# Nanobody recognition of an AcrR family regulator

The target is an AcrR family transcriptional regulator from Microbacteriaceae.

Target sequence: MAAPRTKYGTGREMLLEAAVRVVAQHGLHGMTFRKVADEAGVNNSLVSHHFGSLPALAAGALDWSVSTALRDSHLPAFADSEQEYRDALRSTLADELDLHVYQYEMVLEASRDESLRPQIVDLYARYTAEIERSVFGDQPSRADRAAARAIFAAIDGLVLQFVGGAITPEDFDESVSAIWRYAESIRAGEAS

Starting nanobody, numbered sequentially along the chain: QVQLVESGGGLVQAGGSLRLSCAASGFTVSRALIWWYRQAPGKEREWVAAILYSRGRIWYADSVKGRFTISRDNAKNTVYLQMNSLKPEDTAVYYCNVVVRRGGGPARNYWGQGTQVTVSA

All structures and binding outcomes here are computed predictions, not laboratory measurements.

## 1. Positions 52, 97 and 99

L52->T/N97->Y/V99->I was predicted to be severely damaging, and the starting design remained the incumbent. Binder L52, in CDR2, had rested against target A94 and F162. In CDR3, N97 had hydrogen-bonded to target R90, while V99 lay against target D87 and R90. The variant could not be placed reliably, leaving its contacts unknown. Reduced hydrophobic cover and crowding around R90 were both plausible causes.

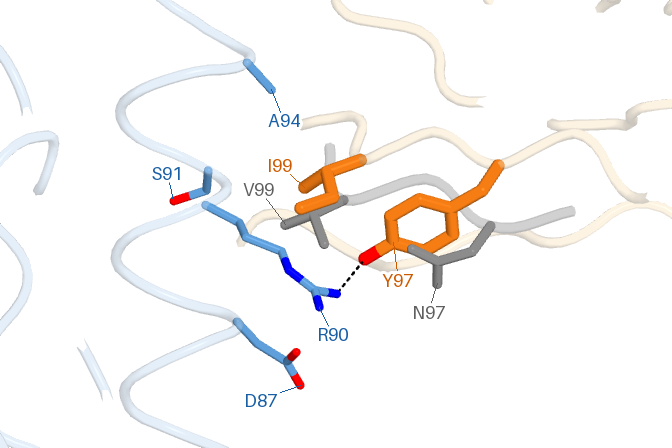
V99->I and N97->Y beside target D87, R90, S91 and A94, with old side chains gray, new ones orange and target residues blue. The close-ups each come from a single predicted structure, whose polar contacts are dashed; the discussion ignores those that don't recur across predictions.

## 2. Positions 31, 55 and 97

Predicted affinity fell sharply with R31->L/R55->F/N97->H, which was discarded. Binder position 31, in CDR1, stayed peripheral, and H97 kept a hydrogen bond to target R90. In CDR2, R55 had touched target L97 and formed a salt bridge with target D98. Phenylalanine lay against both and reached target V101, but offered the carboxylate no polar partner, a possible cost. Binder W35 also lost contact with target E170.

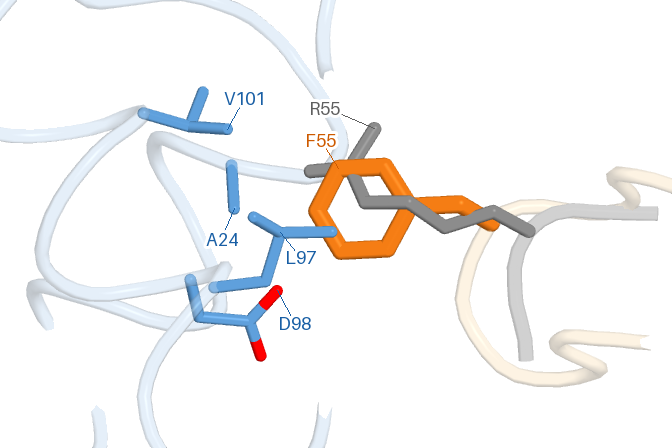
R55->F with target A24, L97, D98 and V101.

## 3. Positions 31, 57 and 101

R31->G/R57->K/R101->L was much less likely to bind, by the model, and was rejected. Binder position 31 again made only glancing contact. R57, in CDR2, had hydrogen-bonded to the backbone of target F162, whereas lysine found no steady partner. R101, in CDR3, had touched target S73 and hydrogen-bonded to target S91. Leucine instead met target D72, S91, D95 and E96, with a backbone hydrogen bond to D95. These polar surroundings probably suited a guanidinium better than a hydrocarbon.

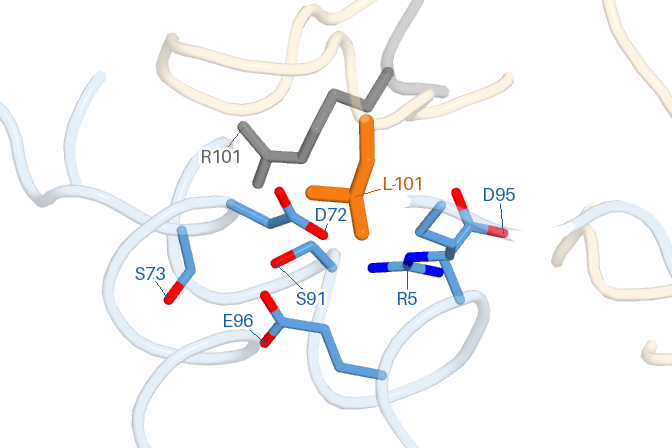
R101->L with target D72, S73, S91, D95 and E96.

## 4. Positions 103 to 105

G103->T/G104->N/G105->W was predicted to be tolerated, with no clear gain, so the incumbent stood. Of these CDR3 glycines, only G104 had brushed the target, at D72, and none of the replacements made a lasting contact. Even tryptophan apparently added little where it had no surface to cover.

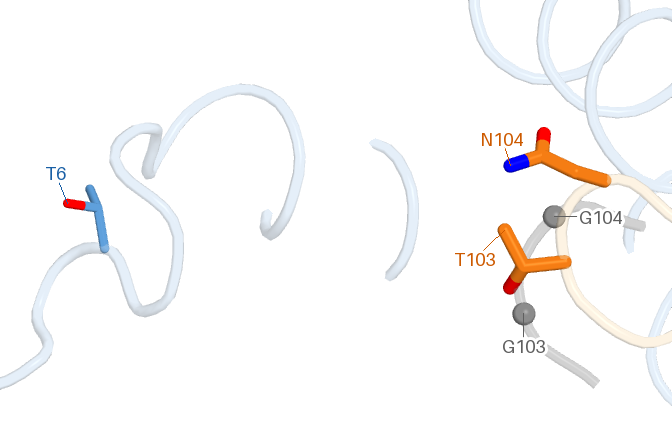
G104->N and G103->T with target T6.

## 5. Positions 31 and 55

Predicted affinity increased with R31->N/R55->Y, and this variant became the incumbent. Binder N31 only grazed target A94. Y55 preserved the contact with target L97 and replaced the salt bridge to target D98 with a hydrogen bond, while binder A107 in CDR3 gained contact with target D87. Unlike phenylalanine, tyrosine could serve both the nonpolar and the acidic neighbor. That may have helped, although neither substitution was tested alone.

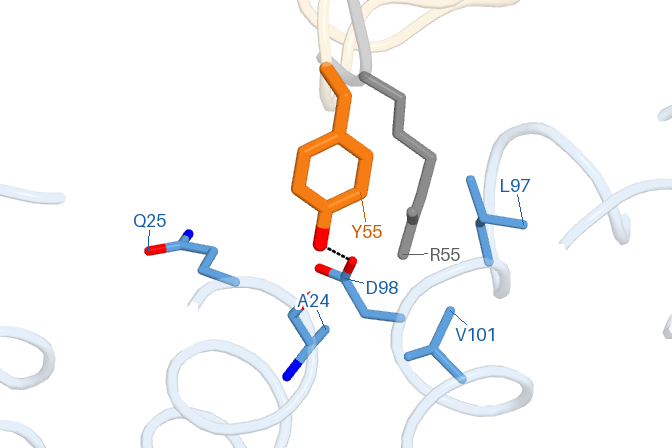
R55->Y with target A24, Q25, L97, D98 and V101.

## 6. Positions 55, 101 and 107

Y55->S/R101->I/A107->E was expected to reduce affinity greatly and was dropped. No dependable binding geometry emerged. Serine was probably too short to take over the contacts of binder Y55 with target L97 and D98. Isoleucine removed the charge of binder R101, then only loosely touching a largely polar patch, and glutamate put a like charge where A107 had met target D87.

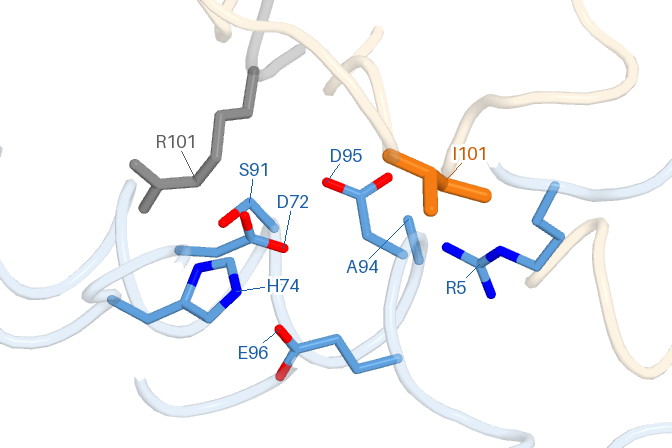
R101->I, with the variant laid onto the earlier design's pose, near target D72, H74, S91, D95 and E96.

## 7. Position 33

L33->F was predicted to be advantageous and was carried forward. In the incumbent, this CDR1 leucine had merely skimmed target A94. Phenylalanine settled against target L93, A94, F162 and P169 and made a backbone hydrogen bond to target R90, as did binder N97. Binder W47 shifted from target T168 to P169, and W35 lost target E170. The gain belonged to this one substitution, most likely because the larger ring filled a hydrophobic patch more completely.

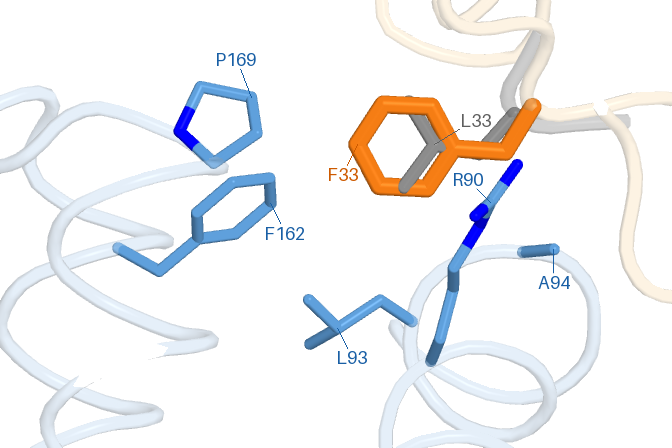
L33->F with target R90, L93, A94, F162 and P169.

## 8. Positions 27 and 97

With F27->I/N97->G, predicted affinity was far lower, and the incumbent was kept. Binder position 27, in CDR1, had no steady target contact in either form. Glycine at 97 gave up the hydrogen bonds to target R90. Binder V99 gained target S91, but F33 lost its bond to R90, L52 its contact with target F162, and N109 its bond to target D87. This suggested that N97 supported a wider network, though I27 might also have disturbed its own loop.

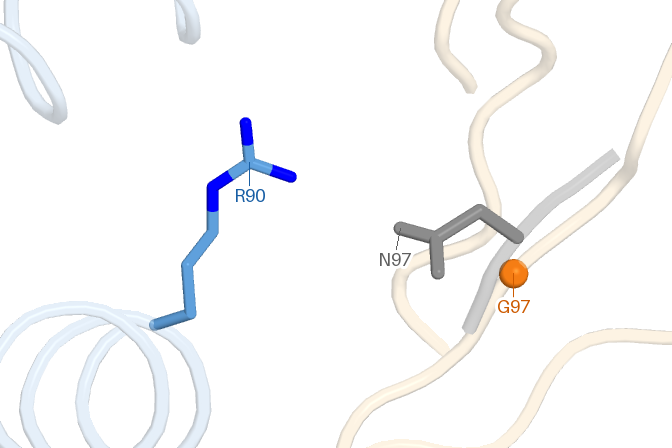
N97->G with target R90.

## 9. Positions 26 and 52

G26->A/L52->F was predicted to be strongly damaging and was not retained. Binder position 26, in CDR1, stayed clear of the target. F52 added target A94 and L97 to the leucine's contact with F162, and binder Y37 and W47 gained target R90 and T168, respectively. However, binder F33 and N97 both lost their backbone hydrogen bonds to R90. A second ring may have crowded the patch already occupied by F33, although an effect of A26 could not be excluded.

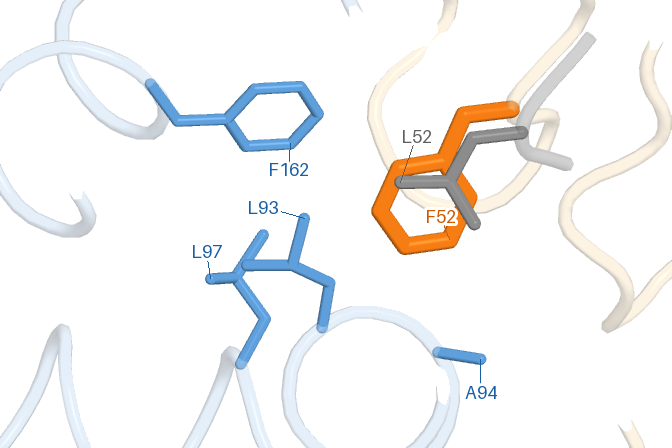
L52->F with target L93, A94, L97 and F162.

## 10. Positions 53, 55 and 56

The CDR2 variant Y53->V/Y55->H/G56->H was expected to enhance affinity and replaced the incumbent. Binder positions 53 and 56 had no stable target contact before or after. H55, another polar ring, met target L97 and hydrogen-bonded to target D98 just as tyrosine had. Binder W47 regained target T168, while L52 slipped away from target F162. These small differences did not explain the gain.

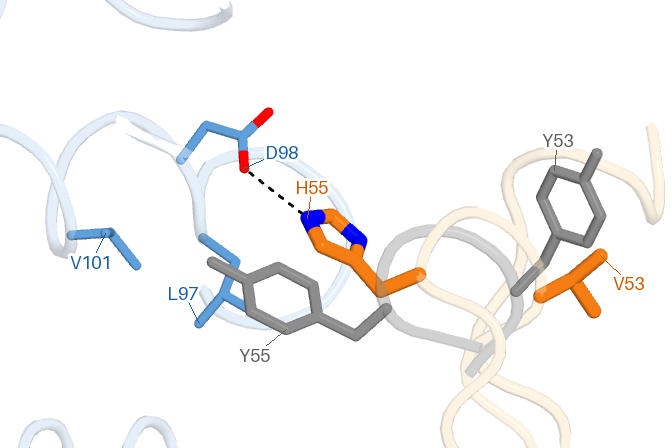
Y55->H and Y53->V with target L97, D98 and V101.

## 11. Positions 33, 52 and 98

Predicted affinity decreased steeply for F33->Y/L52->D/V98->T, which was set aside. The model found no convincing arrangement of the complex. Tyrosine added a hydroxyl where binder F33 met the hydrophobic patch, and aspartate put a charge where L52 had lightly touched target L93, A94 and L97. Both may have been costly to desolvate. Binder V98, in CDR3, had only brushed target R90.

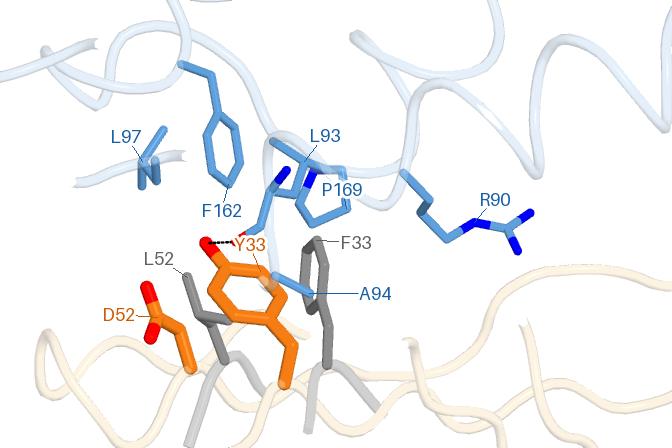
F33->Y and L52->D with target R90, L93, A94, L97, F162 and P169.

## 12. Positions 99 and 101

V99->I/R101->Y was less likely to bind, by the model, and the incumbent stayed. Binder I99 kept the valine's contacts with target D87 and R90. R101 had hydrogen-bonded to target S91 and the backbone of S73, whereas tyrosine lay against target D72 and H74 and bonded to the D72 backbone. Losing the arginine's link between S73 and S91 seemed the likelier cause.

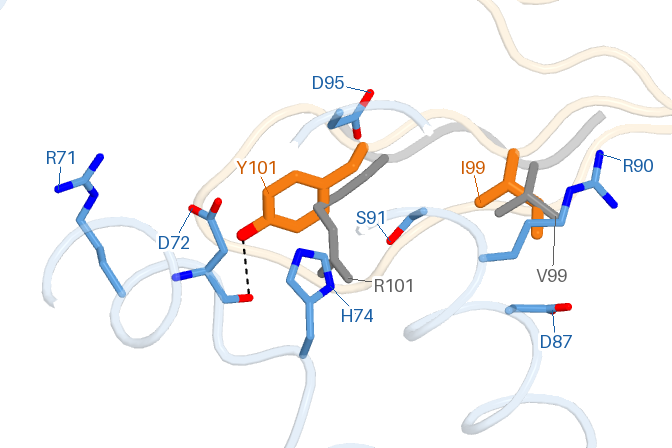
R101->Y and V99->I with target D72, H74, D87, R90 and S91.

## 13. Positions 97 and 107

N97->R/A107->S gave a much lower predicted affinity and was rejected. Its position on the target was too uncertain to assign contacts. Arginine replaced the binder's hydrogen-bonding partner for target R90 with a long, like-charged side chain, inviting repulsion and crowding. Serine was a milder change where binder A107 had touched target D87, but its share was unknown.

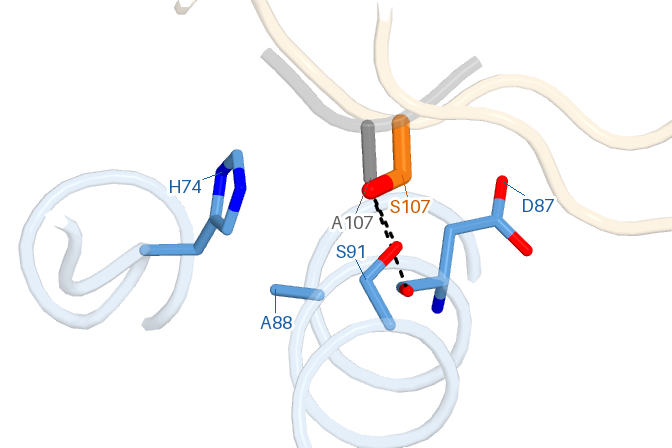
A107->S with target H74, D87, A88 and S91.

## 14. Position 33

On its own, F33->N was predicted to be severely damaging, so phenylalanine was kept. The variant had no reliable placement. A small polar amide presumably could not replace the ring's cover of target L93, A94, F162 and P169, which reinforced the case for hydrophobic bulk here.

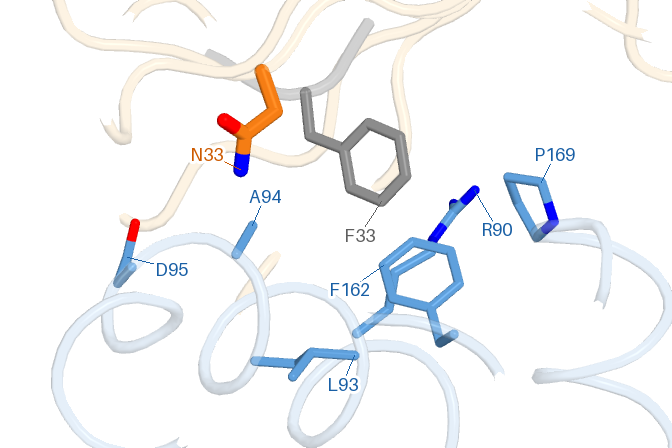
F33->N with target R90, L93, A94, F162 and P169.

## 15. Positions 33, 97 and 104

The model rated F33->P/N97->D/G104->N far less likely to bind, and it was discarded. No trustworthy complex was obtained. Proline removed the ring of binder F33 and constrained a backbone that had hydrogen-bonded to target R90. Aspartate at binder position 97 might have paired with R90, but did not rescue the combination. G104 had only grazed target H74, and its substitution had been tolerated in variant 4.

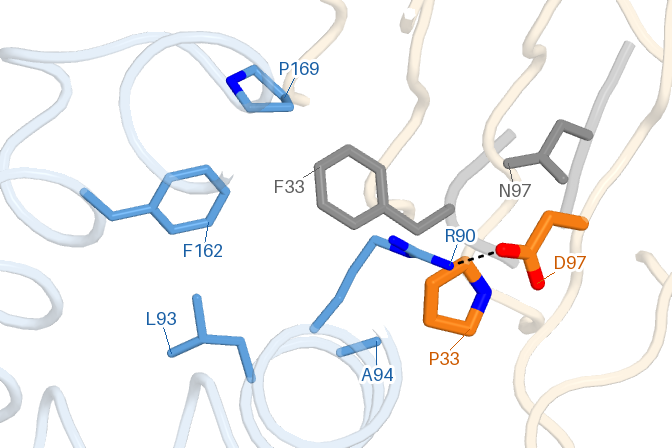
F33->P and N97->D with target R90, L93, A94, F162 and P169.

## 16. Positions 59, 101 and 107

W59->V/R101->Y/A107->R caused a large drop in predicted affinity and was not adopted. Here too the binding geometry was unresolved. Binder W59, in CDR2, had spanned target F162, T168 and P169, a surface probably too broad for valine. Tyrosine again removed the arginine that bonded to target S73 and S91. Any attraction between binder R107 and target D87 was evidently insufficient.

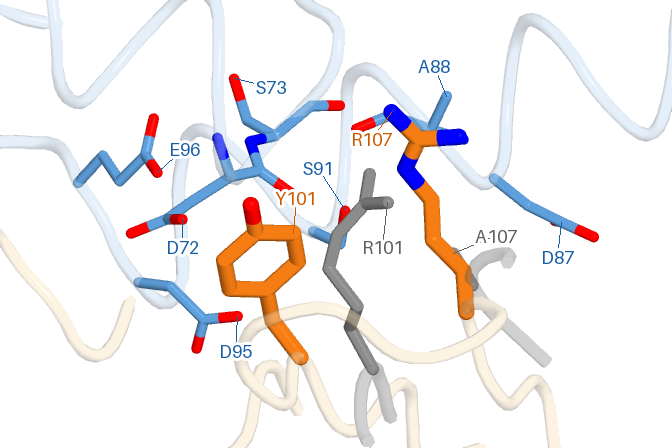
A107->R and R101->Y, with the variant laid onto the earlier design's pose, near target D72, S73, D87 and S91.

## 17. Position 50

A50->V was expected to reduce affinity, and alanine was retained. Both CDR2 side chains touched target P169. With valine, binder W35 traded target D173 for E170 and L52 gained target A94, but W47 lost target T168 and F33 lost its backbone bond to target R90. The extra bulk probably nudged the neighboring aromatic residues out of their preferred fit.

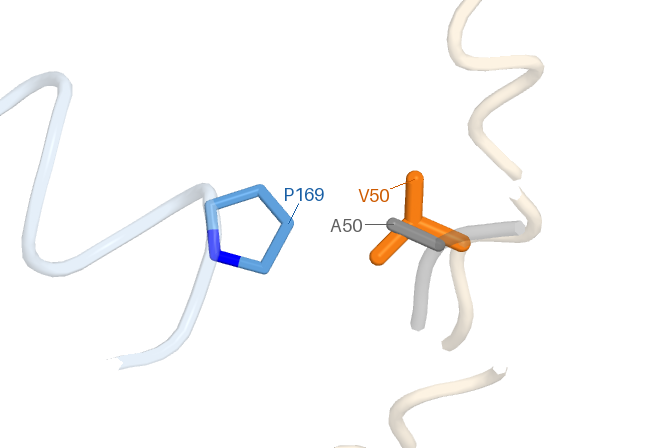
A50->V with target P169.

## What the target favors

Variant 10 was the best design overall, with a confidently modelled interface and far higher predicted affinity than the start. It carried R31->N/L33->F/Y53->V/R55->H/G56->H.

Final nanobody: QVQLVESGGGLVQAGGSLRLSCAASGFTVSNAFIWWYRQAPGKEREWVAAILVSHHRIWYADSVKGRFTISRDNAKNTVYLQMNSLKPEDTAVYYCNVVVRRGGGPARNYWGQGTQVTVSA

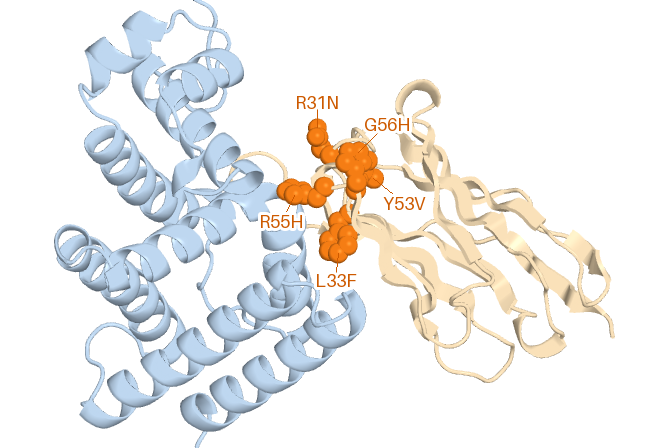
The final complex, with the target pale blue, the binder pale orange and side chains differing from the start as orange spheres.

The predictions favor phenylalanine at binder position 33, covering target L93, A94, F162 and P169. Binder W35, W47 and W59 extend the aromatic surface around P169, with a small alanine at 50 and leucine at 52.

Around this core they favor matched polar partners: binder N97 for target R90, R57 for the backbone of target F162 and V163, R101 for target S73 and S91, and N109 for target D87. Position 55 suits a hydrogen-bonding ring, histidine or tyrosine, against target L97 and D98. Binder V99 and A107 supply compact contacts at D87.

The predictions disfavor a small polar residue at 33 and extra bulk at 50. Every variant altering 52, 57, 59, 97 or 101 also fared worse, though always with accompanying substitutions. Enlarging the side chains at 103 to 105 brought no predicted benefit, and added contacts did not compensate when hydrogen bonds to target R90 were lost.